# Side-chain swaps in a minibinder against a Selenomonas HPt domain

The starting design is a 77-residue minibinder, and its target is an HPt domain-containing protein from Selenomonas. Every structure and binding effect described here is computed rather than measured.

Target sequence: MEQLEIKQILSDAGTDYNKGLERFMGNVALYHKFLLKFLDDSSFAKFKESFAASDMEQAAKSVHTLKGTAGNLSLMSLFTAADEMVQALRVGKSSQETGPLAEQVEKVYNETCEAIRKTIK

Starting design: MTKAEDNAARVIHFLKLAKDEAKSPTDKRILKGLIDYAIENRLTLKQLIGAIREVAKNPELEDSTQHWLRFIADAAA

Here is the predicted structure of the unmutated complex.
Amino acid sequence: MEQLEIKQILSDAGTDYNKGLERFMGNVALYHKFLLKFLDDSSFAKFKESFAASDMEQAAKSVHTLKGTAGNLSLMSLFTAADEMVQALRVGKSSQETGPLAEQVEKVYNETCEAIRKTIK
Amino acid sequence: MTKAEDNAARVIHFLKLAKDEAKSPTDKRILKGLIDYAIENRLTLKQLIGAIREVAKNPELEDSTQHWLRFIADAAA
Repeated sequence: MEQLEIKQILSDAGTDYNKGLERFMGNVALYHKFLLKFLDDSSFAKFKESFAASDMEQAAKSVHTLKGTAGNLSLMSLFTAADEMVQALRVGKSSQETGPLAEQVEKVYNETCEAIRKTIK
Repeated sequence: MTKAEDNAARVIHFLKLAKDEAKSPTDKRILKGLIDYAIENRLTLKQLIGAIREVAKNPELEDSTQHWLRFIADAAA
């Protein structure tokens, strides 16, 4: 698959591809290798598990880690969704407010991962 | 410059970005130490990955920094 197609697929799913590539010093192969590695990252799964168990200390740690990794890879829609959850947990928002944010993190996480998987087909 | 030397330099670049962007002074100090050690000893890519994995075990680092170091090491391997 050509770089322009990969860029379009990722950008449509909320990745700031040009900024990501710049952080990787223009090394396309290295940036893509790191994006593929993100599919193996456990931070979202740990967040989902801990949030469902009402372990908000671990949920906050896990989603903060997810936010950091997303930012480092310029997965900006995921970064934003994760950041909103981090802030809500930090100030102790109710489940009425945090539940929809957790659904948004999951939705954007799945969209981001689906886009990355498409680039390897 | 060989591909391996280029990749080691790029990994050091990521460590410098992580150091500069870290909020924790402890994280900055530990990352600086890793970077300085890698440069002074001219670590190969394989040696650098090993050093990153060892530093990632340091409990004084924030969890997110430990995680990113492991991510770098795994992805660069």

The binder meets a mostly helical site through helices 1 and 4. On helix 1, Arg10 and His13 lie against target Met25, Phe14 meets target Phe24, Leu30 and Phe34, and Glu21 forms a salt bridge with target Arg23. On helix 4, Trp68 and Phe71 cover a patch around target Phe34 and Leu73, while His67 hydrogen-bonds to target Asp41. The binder's C-terminal end rests beside target Lys33 and Lys37.

## 1. Asp6Arg

With Asp6Arg in place, predicted binding rises over the starting design. Neither side chain holds a steady contact with the target from this helix 1 position, so contacts do not explain the gain. The swap carries forward into the running best.

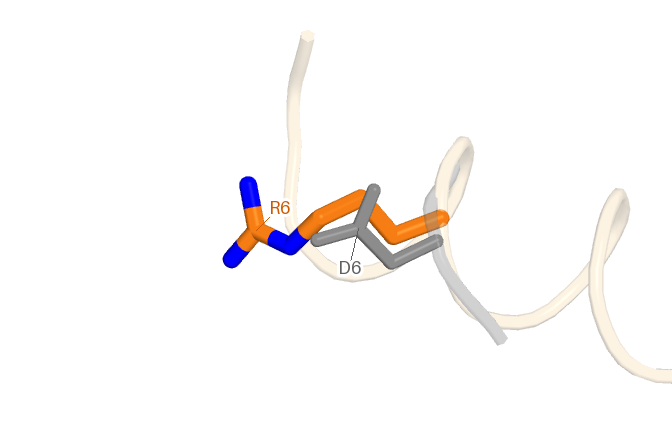
Asp6Arg, with the old side chain gray and the new one orange; target residues, blue in close-ups, are too distant to appear here. In every panel, a dashed line is a polar contact in that particular model; some don't hold up in repeat predictions, and the text doesn't count them.

## 2. His13Met

His13Met, compared with the running best, is predicted to reduce affinity sharply. Both residues lean on target Met25 from helix 1, leaving no clear cause in the contacts. Histidine's flat, polar ring may offer a fit that flexible methionine cannot. His13 stays.

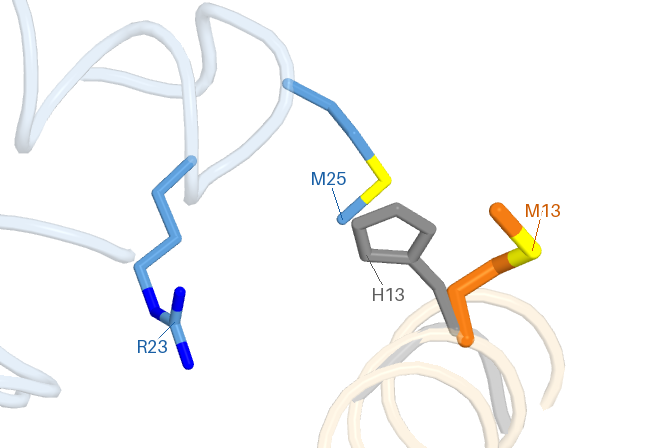
His13Met beside target Arg23 and Met25.

## 3. Leu17Glu

The binder with Leu17Glu is expected to bind far less avidly than the running best. On helix 1, leucine's packing against target Arg23 gives way to a salt bridge. The charge pair probably fails to repay the loss of nonpolar contact and the cost of stripping water from glutamate. Leu17 is kept.

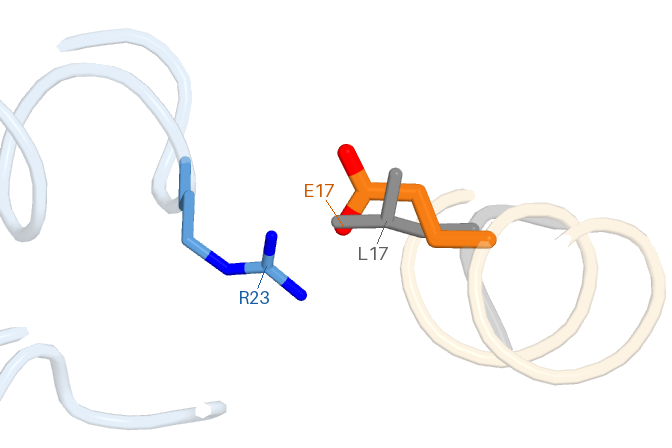
Leu17Glu next to target Arg23.

## 4. Phe14Trp

Next to the running best, the Phe14Trp candidate is modelled to bind much worse. Tryptophan keeps target Phe24 and Phe34 and adds a hydrogen bond to the backbone of target Arg23, but loses target Met25 and Leu30. Binder Arg10 also leaves target Met25. The larger ring may crowd helix 1 against this nonpolar patch, and the swap is dropped.

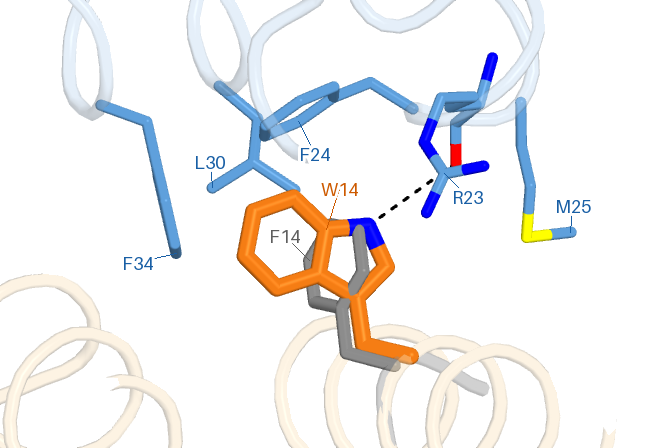
Phe14Trp among target Arg23, Phe24, Met25, Leu30 and Phe34.

## 5. Phe14Leu

With Phe14Leu in place, computed binding rises. Leucine retains target Phe24, Met25 and Phe34 while giving up Leu30, and binder Ile72 now reaches target Phe34. Taken with the tryptophan result, this suggests that a smaller nonpolar side chain lets both helices settle more comfortably. The running best now carries Asp6Arg and Phe14Leu.

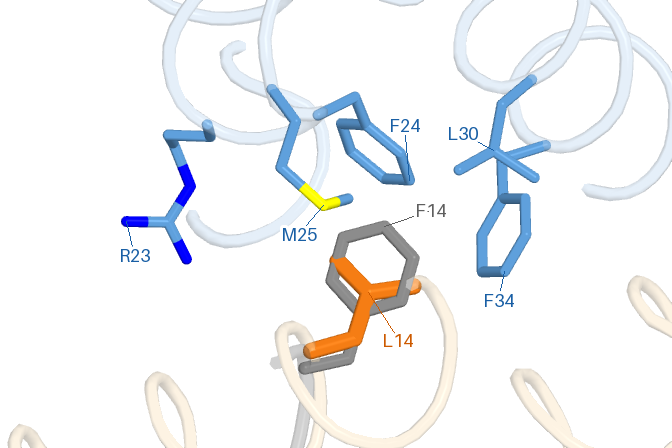
Phe14Leu with target Arg23, Phe24, Met25, Leu30 and Phe34.

## 6. Arg10Tyr

Arg10Tyr is predicted to roughly preserve the affinity of the running best. Tyrosine keeps target Met25 and Leu30 and adds Asn27. Further along helix 1, His13 gains a hydrogen bond to the backbone of target Arg23, while Leu14 loses target Met25. These changes may offset one another, and Arg10 remains.

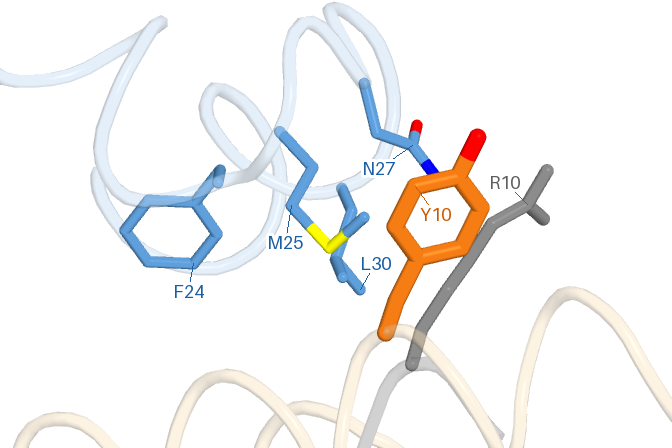
Arg10Tyr near target Phe24, Met25, Asn27 and Leu30.

## 7. Trp68Met

The binder with Trp68Met is expected to bind much less avidly than the running best. Tryptophan on helix 4 spans target Phe34, Asn72 and Leu73, whereas methionine only grazes Asn72. Binder Asn7 and Arg10 pick up target Asn27, but binder Leu14 loses target Met25. A slender chain apparently cannot replace the broad ring, so Trp68 stays.

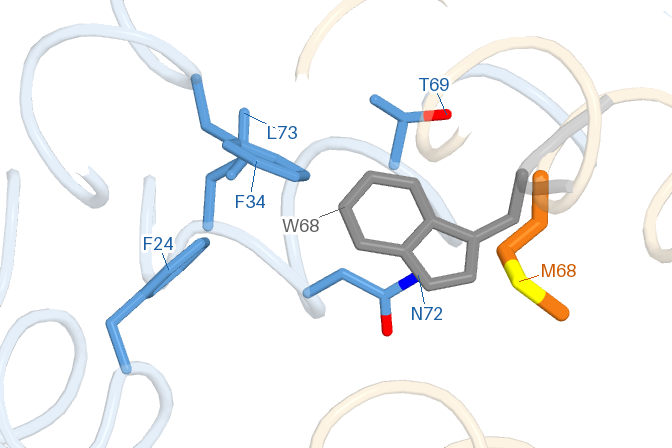
Trp68Met with target Phe24, Phe34, Thr69, Asn72 and Leu73.

## 8. His67Met

Next to the running best, the His67Met candidate is predicted to bind far worse. Histidine on helix 4 hydrogen-bonds to target Asp41 and Ser43 and rests against Thr65. Methionine keeps only the Thr65 contact. Leaving those polar groups without their partner is the likely cost, and His67 is retained.

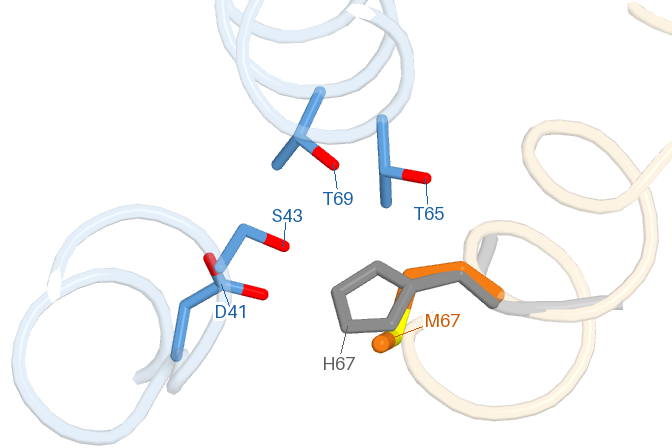
His67Met facing target Asp41, Ser43, Thr65 and Thr69.

## 9. Ala77Glu

With Ala77Glu in place, modelled binding stays about level. The binder's last residue trades a backbone hydrogen bond to target Lys33 for a marginal contact, and binder Phe71 loses target Leu73. Glutamate forms no steady salt bridge with the lysine, perhaps because the chain end is mobile. The swap is not adopted.

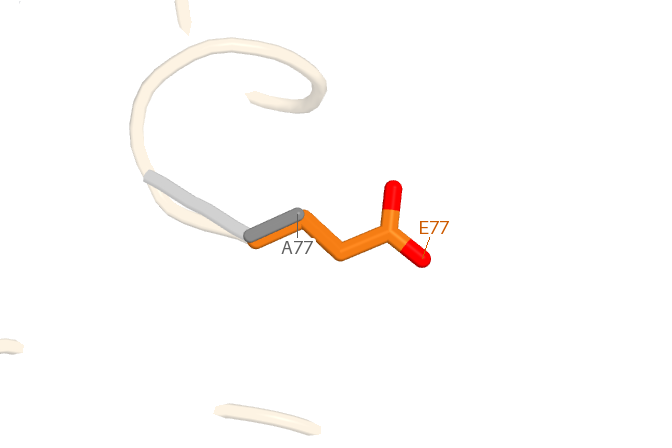
Ala77Glu, with no target residue near enough to draw.

## 10. Phe71Arg

Phe71Arg, compared with the running best, is predicted to reduce affinity greatly. Phenylalanine on helix 4 nests among target Phe34, Lys37, Phe38, Asp41, Thr69 and Leu73. The arginine candidate cannot be placed reliably on the target, so its contacts are unknown. A charge is plausibly costly in this largely nonpolar pocket. Phe71 stays.

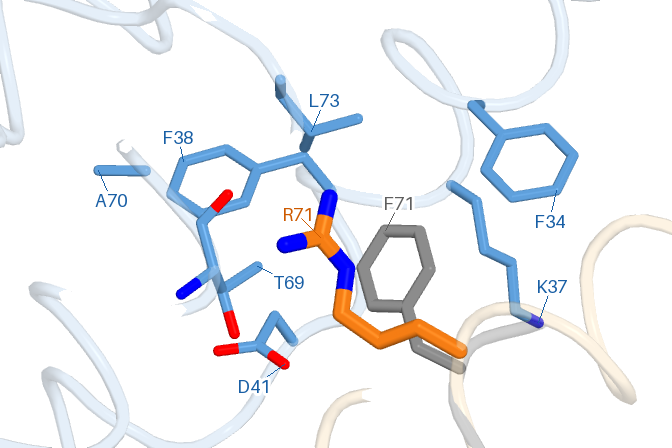
Phe71Arg laid onto the earlier design's pose, with target Phe34, Lys37, Phe38, Asp41, Thr69, Ala70 and Leu73.

## 11. Ala77Asp

The binder with Ala77Asp is expected to bind about as avidly as the running best. Like glutamate, aspartate loses the backbone hydrogen bond and merely brushes target Lys33. Neither that bond nor an acidic side chain seems decisive at the terminus, and Ala77 remains.

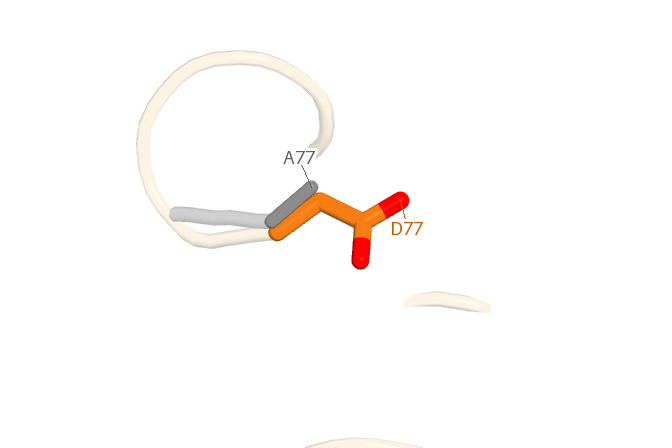
Ala77Asp, with no target residue within drawing range.

## 12. Ala76Gln

Next to the running best, the Ala76Gln candidate is computed to bind about equally well. At the end of helix 4, alanine skims target Lys33, and glutamine extends that faint contact to Leu30 and Phe34. Binder Phe71 loses target Leu73. The position looks too peripheral for extra length to help, and alanine is kept.

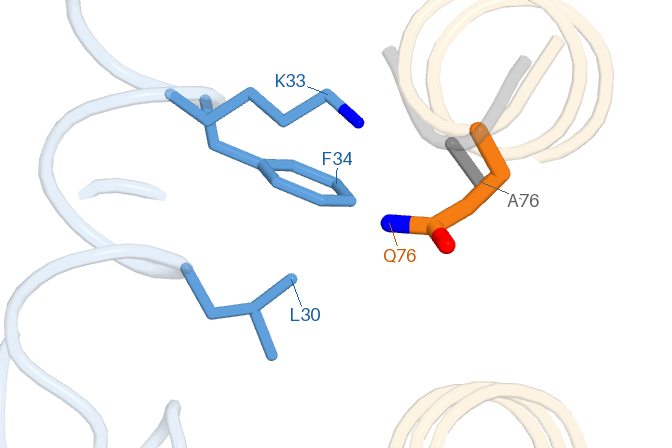
Ala76Gln near target Leu30, Lys33 and Phe34.

## 13. Phe71Trp

With Phe71Trp in place, predicted binding falls. Tryptophan keeps all of phenylalanine's neighbours and adds a hydrogen bond to target Asp41. Binder Trp68 gains target Phe24, and binder Asp74 forms a salt bridge with target Lys37, which binder Ala75 no longer touches. These contacts do not readily explain the decline, though the bulkier ring may strain the fit. The swap is set aside.

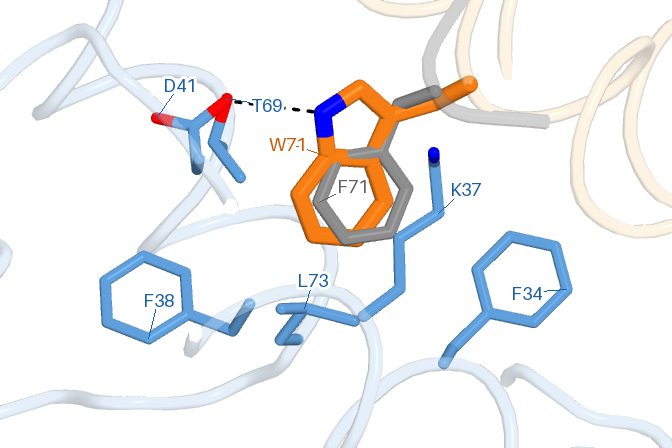
Phe71Trp among target Phe34, Lys37, Phe38, Asp41, Thr69 and Leu73.

## 14. Ala75Glu

Ala75Glu, compared with the running best, is predicted to reduce affinity. Glutamate on helix 4 lies against target Lys33, Phe34 and Lys37, but alanine's backbone hydrogen bond to Lys33 is gone. Binder Trp68 and Asp74 make the same gains as with Phe71Trp, while binder Phe71 loses target Leu73. A larger, charged group may sit poorly against the target's aromatic ring. Ala75 stays.

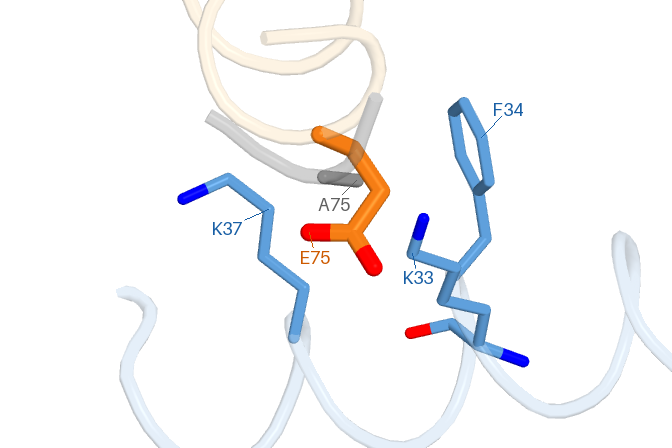
Ala75Glu beside target Lys33, Phe34 and Lys37.

## 15. Asp74Ser

The binder with Asp74Ser is expected to bind roughly as avidly as the running best. Aspartate on helix 4 rests against target Lys37, and serine hydrogen-bonds to it instead. Binder Ile72 loses target Phe34. The negative charge appears dispensable, but the running best is unchanged.

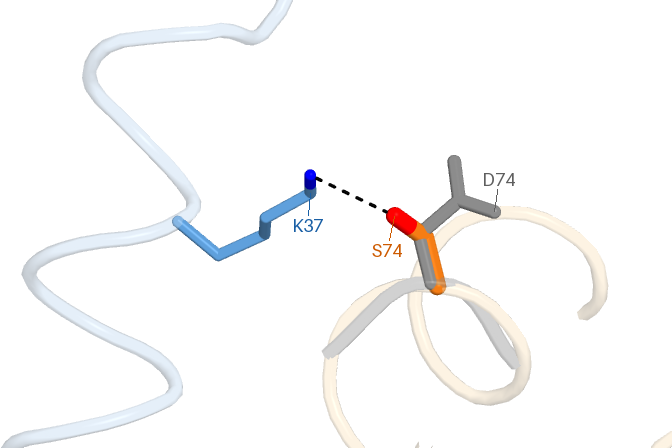
Asp74Ser next to target Lys37.

## 16. Asp63Tyr

Next to the running best, the Asp63Tyr candidate is modelled to bind about as well. Aspartate on helix 4 hardly reaches target Lys61 and Thr65, while tyrosine settles against Lys61. Contact with a flexible lysine at the rim probably adds little. Asp63 remains.

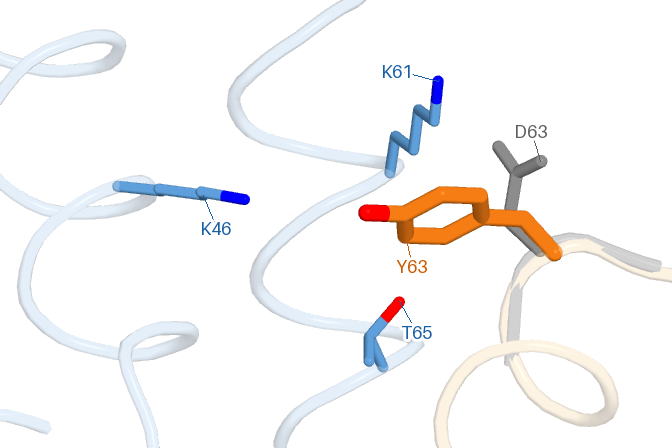
Asp63Tyr with target Lys46, Lys61 and Thr65.

## 17. Trp68Tyr

With Trp68Tyr in place, computed binding falls. Tyrosine holds target Asn72 but loses Phe34 and Leu73. The drop is smaller than with methionine, suggesting that a single aromatic ring supplies part of the surface tryptophan offers. Trp68 is kept.

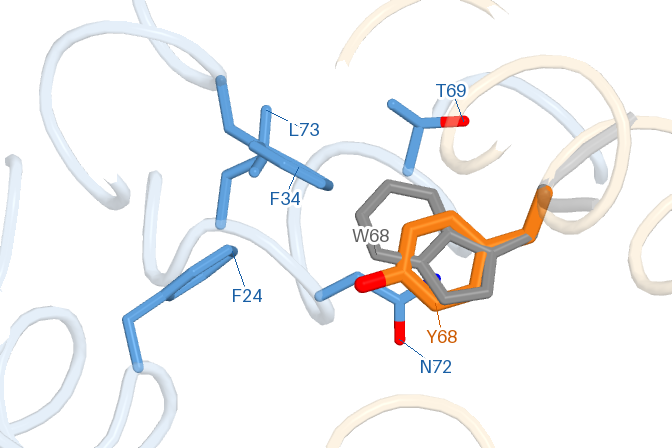
Trp68Tyr with target Phe24, Phe34, Thr69, Asn72 and Leu73.

## The overall best and what the target favors

The top-ranked design in this series carries Asp6Arg and Phe14Leu. It is predicted to bind far better than the start, with a confidently modelled interface.

Final design: MTKAERNAARVIHLLKLAKDEAKSPTDKRILKGLIDYAIENRLTLKQLIGAIREVAKNPELEDSTQHWLRFIADAAA

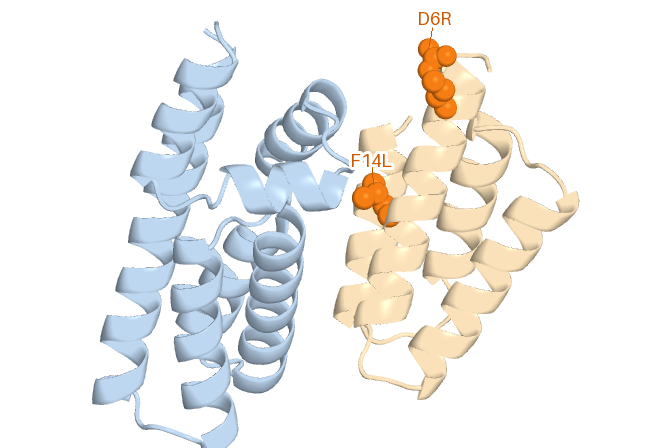
The final complex, with the target pale blue, the binder pale orange, and binder Arg6 and Leu14 as orange spheres.

On binder helix 4, the predictions favor tryptophan at 68 and phenylalanine at 71 over the patch around target Phe34 and Leu73. They also favor histidine at 67, hydrogen-bonding to target Asp41 and Ser43, and small alanine at binder position 75.

On helix 1, they favor a moderately sized nonpolar leucine at 14, histidine at 13 against target Met25, and leucine at 17 against target Arg23. Arginine outranks aspartate at binder position 6 for no evident contact reason. The swaps tried at binder positions 10, 63, 74, 76 and 77 make little difference.

The predictions argue against glutamate at binder positions 17 and 75, arginine at 71, tryptophan at 14 or 71, smaller side chains at 68, and methionine at 13 or 67. Across the centre of this interface, they favor well-fitted nonpolar side chains over swaps that add a hydrogen bond or salt bridge.